Designing a minibinder for an AsnC family regulator

The surface that the binder covers consists of a helix, a strand and their adjoining loops on an AsnC family transcriptional regulator from Oscillospiraceae. The 93-residue minibinder pairs its second strand with the target strand through backbone hydrogen bonds and rests its second helix against the target helix. All structures and outcomes described here are a model's predictions, plausible but untested by experiment.

Target sequence: MEQLLKILENNARLPVEDIAAMLGKSPAEVSAMMDLARAQGLIKGYKTLVDWEKAGVDRVEAVIELHVSPKKSRGFDEIANTIASFDEVESVLLMSGGYDLQLVIKGKTFQEIALFVAKRLSPLDDVLSTATHFVLRTYKREGKLYQMDEIDERELL

Starting binder: GRKDRRRVVEAPNVRISIRTLKVPSDDDDDDDEVTVPVLDIEVENPKEKQSREDVERLVRELRERLEELGVDEDRVEEVVDGFREFLEELRKR

A model of the two together, with the target as the first chain:
């Protein structure tokens, strides 16, 4: 199981036959393992990494730092799950550092993200403060480079 | 001298830090850089409401700081209008 998950993490688009050869198993066995991994919640899903800037689509991203009430310590999961339910929220992390939760928010414009903070985050009872930091450029995400010129050099290999 | 200037606009529970980046413009006859504002927005105690006078003061100060930083007039108006809407939304609670 661990080896299957490592293969899929590196390339989820491999044909089942190739994965089966790598694991020394039949394609049917690998398909069953993948189904089991999804049913057990080991595989949370699949996602394509898209360079929206190169695609000519306006996308804006922000990293938001939250302080939440320490009197609601049992409710860290509660407030985090509430925030995670918002479609605009791409990520929610409990942090060990100088703030409690880190969010990643996506929208079409800076204003849309700022209004989301004002409309959906600031009214939450447990939120003591927010700090919104807009992403100006993505260089690398999930192990993939987003620099304009990197693709040309890699494609020549 | 100094190229990386910062400006701060403050009220009791809202702080905006303003920096600019110079970004290459289109390859027209203008080889100048475009000045783009970058805002970091901090809100403390969001249940405390800004007065209407505070909102108008913050908007005026933001406009002045953006102009001092050399941001284009059309972009200044866009940012100021968005920030006003942001502050008004905070006040609704």
């Amino acid at each position: 199981m661990e080896q299957l998950l490592k293969i899929l993490e590196n390339n989820a688009r491999l044909p089942v036959e190739d994965i089966a050869a790598m694991l020394g198993k039949s394609p049917a066995e690998v398909s069953a393992m993948m189904d089991l991994a999804r049913a057990q919640g080991l595989i949370k899903g699949y996602k394509t990494l898209v360079d929206w800037e190169k695609a000519g689509v306006d996308r804006v991203e922000a990293v938001i730092e939250l302080h939440v009430s320490p009197k609601k310590s049992r409710g860290f999961d509660e407030i985090a799950n509430t925030i995670a339910s918002f479609d605009e929220v791409e990520s929610v992390l409990l942090m060990s550092g100088g703030y409690d939760l880190q969010l990643v928010i996506k929208g079409k414009t800076f204003q849309e993200i700022a209004l989301f903070v004002a409309k959906r985050l600031s009214p939450l009872d447990d939120v003591l403060s927010t700090a919104t930091h807009f992403v100006l450029r993505t260089y690398k995400r999930e192990g993939k480079l987003y620099q304009m010129d990197e693709i040309d050099e890699r494609e020549l290999l | 001298g100094r190229k990386d200037r910062r400006r701060v606009v403050e009220a009791p529970n809202v702080r905006i830090s303003i920096r600019t980046l110079k970004v290459p413009s289109d390859d027209d006859d203008d080889d100048d850089e475009v000045t783009v504002p970058v805002l970091d927005i901090e809100v403390e105690n969001p249940k405390e409401k800004q007065s209407r006078e505070d909102v108008e003061r913050l908007v005026r100060e933001l406009r002045e700081r953006l102009e001092e930083l050399g941001v284009d007039e059309d972009r200044v108006e866009e940012v100021v209008d968005g920030f006003r809407e942001f502050l008004e939304e905070l006040r609704k609670r």

Each trial makes one or more swaps in the parent sequence, meaning the best design so far. Swaps are always in the binder, and residues numbered 110 or higher always belong to the target.

Versus the parent sequence, the K47Y+F86R variant is probably the weaker binder. Binder Lys47 hydrogen-bonds to the target backbone from Ser122 to Leu124, and Phe86 covers Ala114 and Ala118. The variant cannot be placed reliably, but a charged arginine seems ill suited to those alanines.

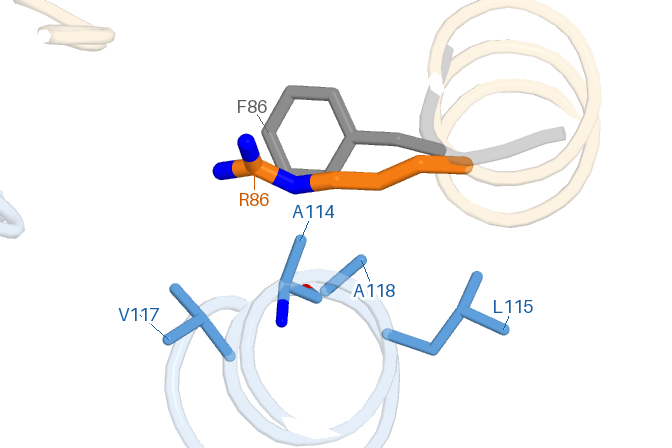
F86R, overlaid on the parent's pose near target Ala114 and Ala118, with the old side chain gray, the new one orange and target residues blue. Each close-up shows one of several predicted models, with close polar atoms joined by dashes; only those that persist from model to model count as bonds in the text.

The K47R+F86D swaps are predicted to reduce affinity greatly. Again no dependable complex emerges. Burying aspartate against a nonpolar helix face would be costly, although this trial alone cannot separate the swaps.

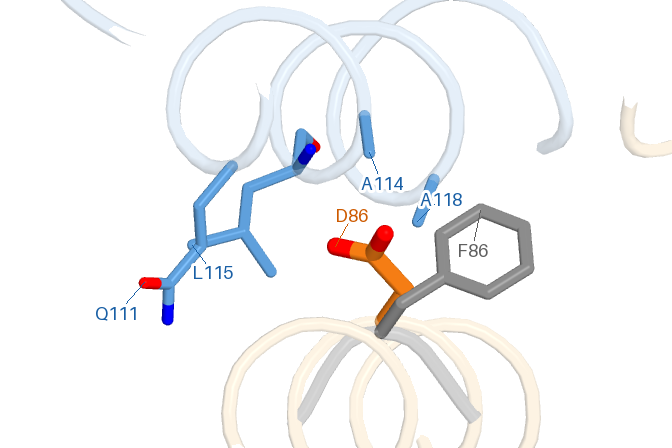
F86D, overlaid on the parent's pose near target Ala114 and Ala118.

Introducing D40T+E42Y is expected to raise binding, and both swaps are kept. On the binder's second strand, Thr40 rests against His133 where aspartate made a hydrogen bond, and Tyr42 takes over the contact with Ala131. Uncharged side chains may sit more comfortably on this stretch.

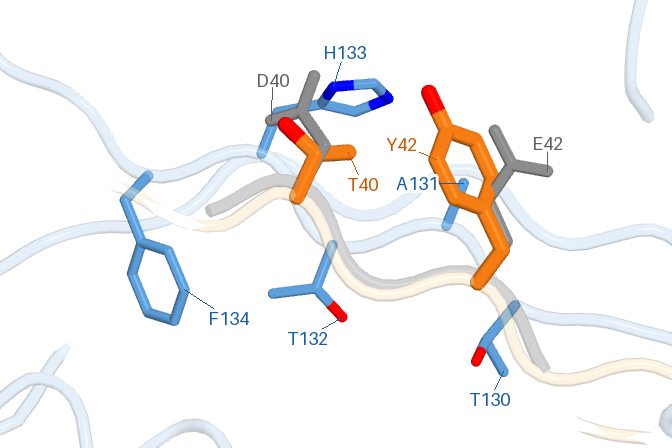
D40T+E42Y beside target Ala131 and His133.

By the model's reckoning, D30I+V38G+V79Y binds more strongly than the parent sequence, and it is carried forward. Tyr79, on the second helix, reaches Phe110, whereas valine had no stable partner. Gly38 largely releases Leu136, and loop position 30 stays off the interface. Binder Leu39 now meets Phe110 and forms a backbone hydrogen bond with Phe134, while Thr40 hydrogen-bonds to His133. Aromatic packing and longer strand pairing may both contribute.

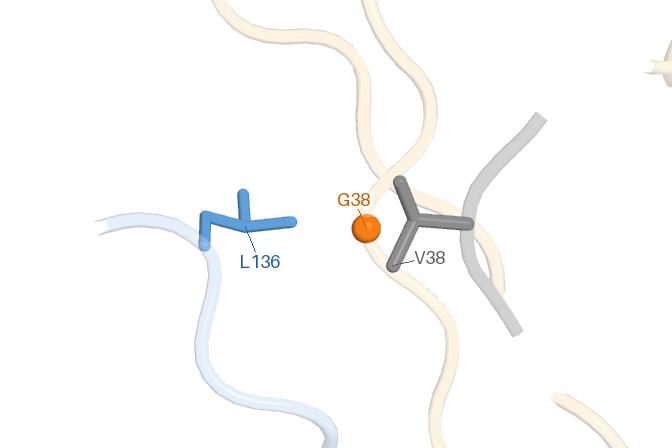
V38G beside target Leu136.

Versus the parent sequence, E85R+F86Y is probably an equally good binder, and it is not adopted. Arg85 lies against Gln111 as glutamate did, and Tyr86 adds Val117 to the alanine contacts. Binder Leu21 shifts from Leu136 to Arg137. The target helix apparently accepts either aromatic ring.

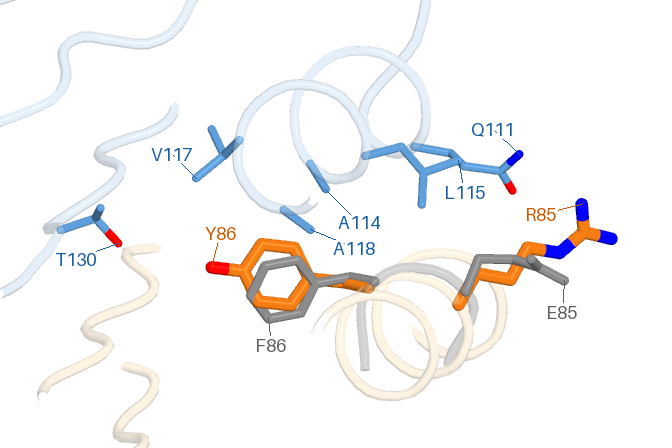
E85R+F86Y beside target Gln111, Ala114, Val117 and Ala118.

The P37M+I41L swaps sharply reduce predicted affinity. On the second strand, Met37 only grazes Leu136, as proline did. Leu41 retains Phe110 and the backbone bond to Thr132, and adds Ala114 and Phe134. Binder Leu39 gains packing against Phe134, while Leu21 loses Leu136. These contacts do not explain so large a drop.

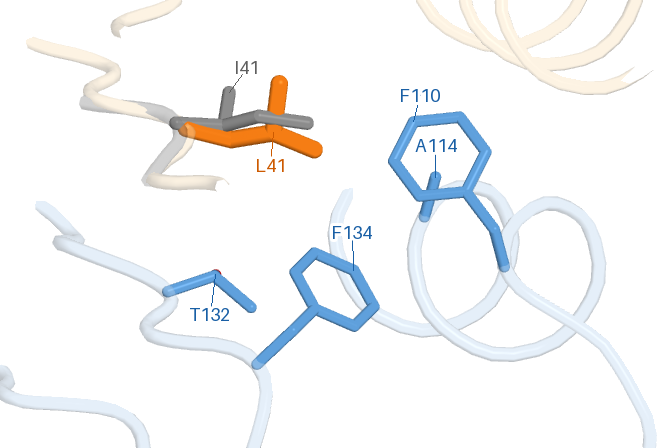
I41L among target Phe110, Ala114, Thr132 and Phe134.

Introducing L21A+E89K is expected to lower binding greatly. On the first strand, the shortened Ala21 scarcely reaches Leu136, although binder Val36 now touches it. Lys89 keeps the helix contacts with Ala118 and Lys119 but puts like charges together. Lost packing, repulsion or both could be responsible.

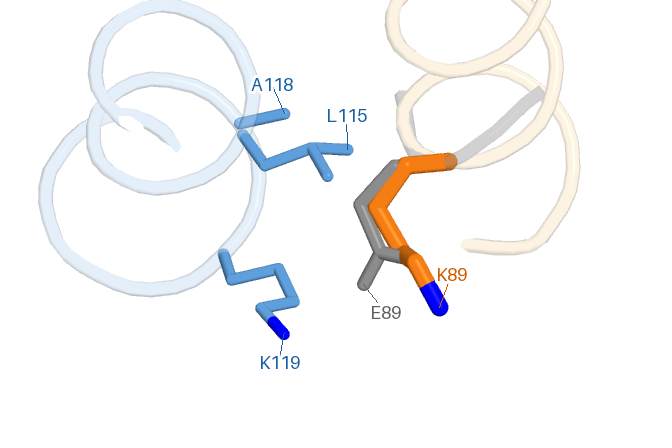
E89K beside target Leu115, Ala118 and Lys119.

By the model's reckoning, F83H+E85N is a far weaker binder than the parent sequence. In the parent's second helix, Phe83 brushes Phe110 and Glu85 lies against Gln111. The variant's placement is uncertain, but a more polar ring and asparagine's low helix propensity might unsettle the fold.

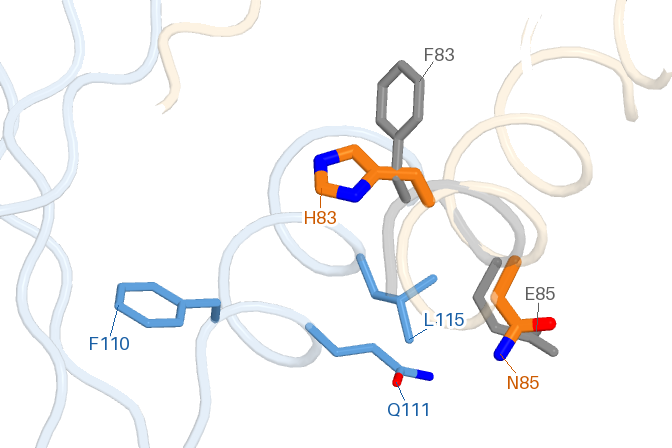
F83H+E85N near target Phe110, Gln111 and Leu115.

Versus the parent sequence, E44D is probably the stronger binder, and it is retained. Glu44, ending the second strand, leans on Ser129, whereas the shorter aspartate only skims Leu128 and Ser129. Binder Phe86 gains Val117, so a smaller side chain may let the partners settle together better.

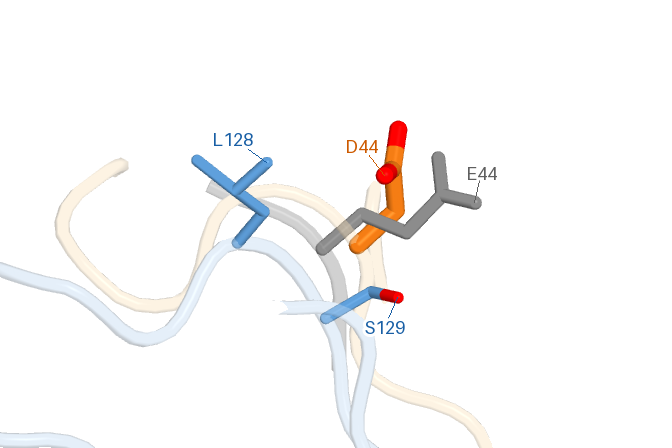
E44D beside target Leu128 and Ser129.

The G82M swap reduces modelled affinity. Where glycine on the second helix hardly meets the target, methionine contacts Phe110, Gln111, Ala114 and Phe134. Despite new hydrogen bonds elsewhere, binder Leu39 and Ile41 lose Phe110, and Leu39 loses its backbone bond to Phe134. The added bulk seems to displace the strand.

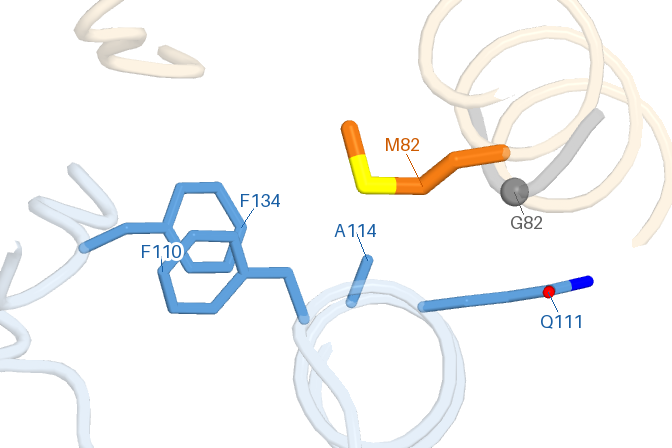
G82M among target Phe110, Gln111, Ala114 and Phe134.

Introducing N45V is predicted to lower binding sharply. Valine keeps this loop position's backbone bond to Leu128 and adds packing there, but binder Pro46, Glu85 and Phe86 lose Ser122, Gln111 and Val117, respectively. Asparagine may allow a turn that branched valine resists.

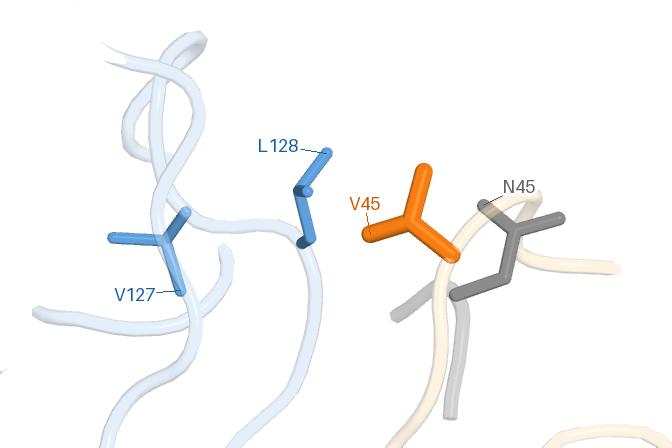
N45V beside target Val127 and Leu128.

By the model's reckoning, V43A+K47R+E89Y binds far more weakly than the parent sequence. Beforehand, Val43 pairs with Thr130, Lys47 bonds to the Pro123 backbone, and Glu89 spans Leu115, Ala118 and Lys119. Without a trustworthy structure for the variant, poorer strand propensity and lost charge complementarity remain conjectures.

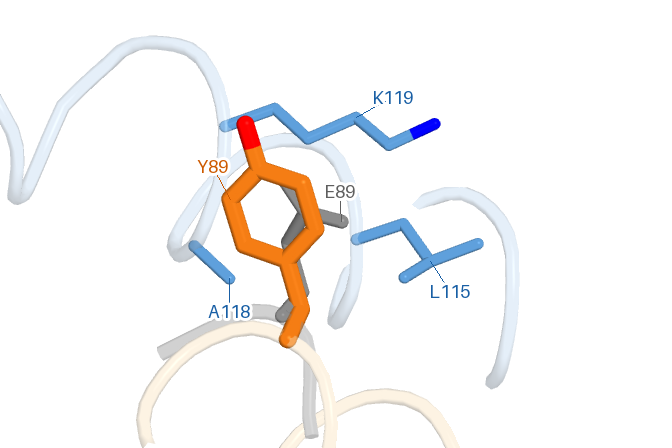
E89Y near target Leu115, Ala118 and Lys119.

Versus the parent sequence, D44E+D81E is probably the weaker binder. Glu44 returns to Ser129, helix position 81 loses its faint contact with Gln111, and Glu85 gains a hydrogen bond there. The result agrees with the earlier preference for Asp44, though D81E may contribute.

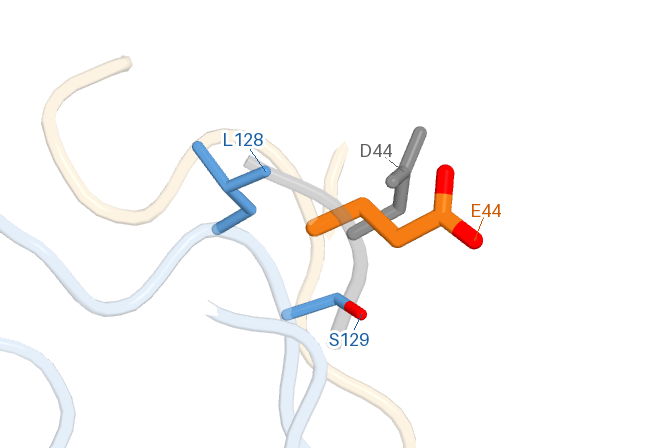
D44E beside target Leu128 and Ser129.

The E85A+R93N swaps enhance predicted affinity and join the parent sequence. Ala85 preserves the Gln111 contact with a small, helix-favoring side chain. At the binder's terminus, Asn93 lightly touches Ala118, Ser122 and Pro123, where arginine had no lasting contact. These modest changes leave the cause unclear.

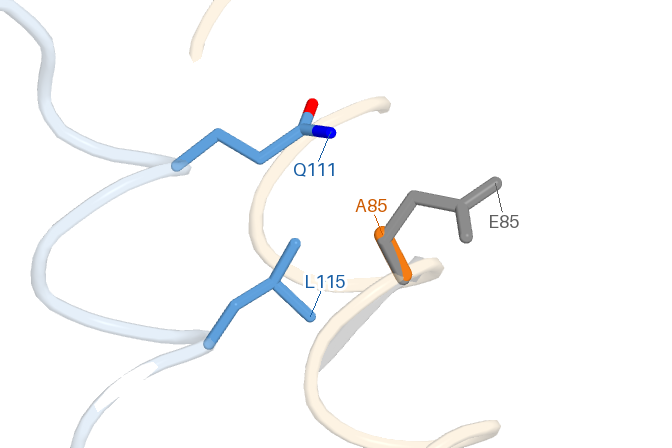
E85A beside target Gln111 and Leu115.

Introducing G38Y+L39F is expected to lower binding. Tyr38 meets Leu136 more fully than glycine, and Phe39 keeps Phe110, but the backbone bond to Phe134 disappears. So do Thr40's hydrogen bond to His133 and the target contacts of binder Arg19 and Ala85. The larger rings may pry the paired strands apart.

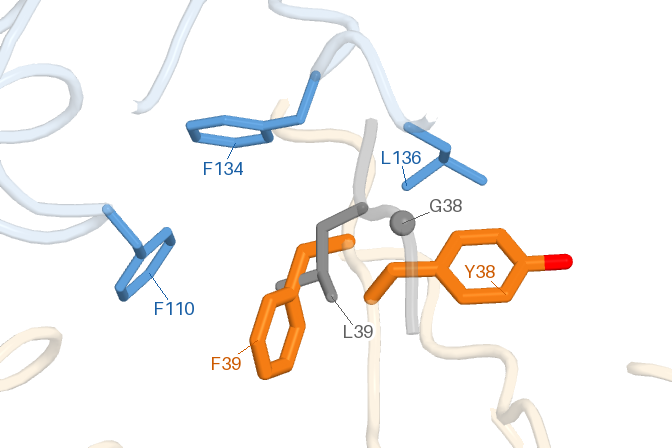
G38Y+L39F beside target Phe110, Phe134 and Leu136.

By the model's reckoning, K47R is about as good a binder as the parent sequence, which stays unchanged. Arginine keeps the loop's salt bridge to Asp125 while giving up Pro123. This tolerance suggests that the earlier losses involving K47R come from the accompanying swaps, although the backgrounds differ.

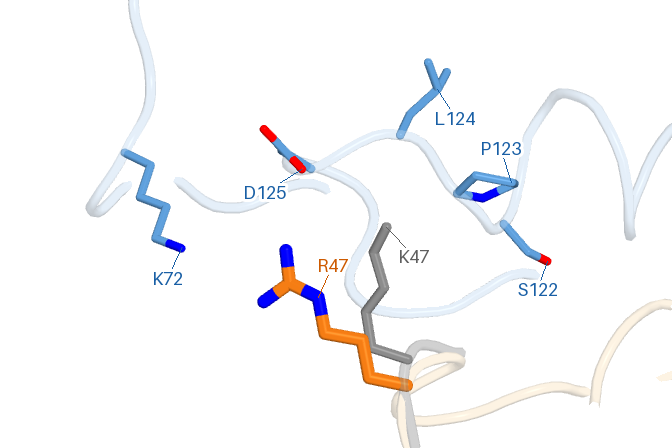
K47R near target Pro123 and Asp125.

The best design overall carries D30I+V38G+D40T+E42Y+E44D+V79Y+E85A+R93N and is predicted to bind far more strongly than the starting binder.

Final binder: GRKDRRRVVEAPNVRISIRTLKVPSDDDDIDDEVTVPGLTIYVDNPKEKQSREDVERLVRELRERLEELGVDEDRVEEYVDGFRAFLEELRKN

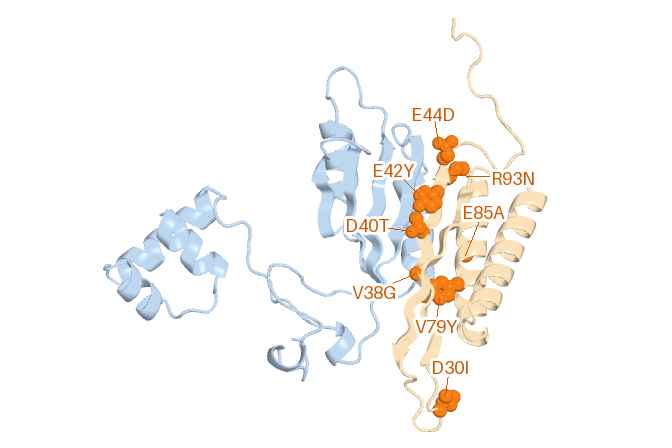
The final complex, with the target pale blue, the binder pale orange and side chains that differ from the start as orange spheres.

The predictions favor a binder whose positions 39, 41, 43 and 45 pair by backbone with target Phe134, Thr132, Thr130 and Leu128. Along that stretch they favor uncharged Thr40 and Tyr42 together, a short Asp44 and asparagine at 45, with either lysine or arginine at 47 near Asp125. Binder Leu39, Ile41 and Tyr79 supply nonpolar cover for target Phe110. On the binder helix, the preferred pattern is an aromatic ring at 86 over Ala114, Val117 and Ala118, leucine at 90 against Ala118, and glutamate at 89 beside Lys119, while alanine suffices at 85.

The predictions disfavor methionine's bulk at 82 and valine at 45. Combined swaps also caution against charge at 86, lysine at 89, alanine at 21, leucine at 41, histidine at 83 and large rings at 38 and 39. Extra side-chain packing appears to be a poor trade when it costs strand pairing.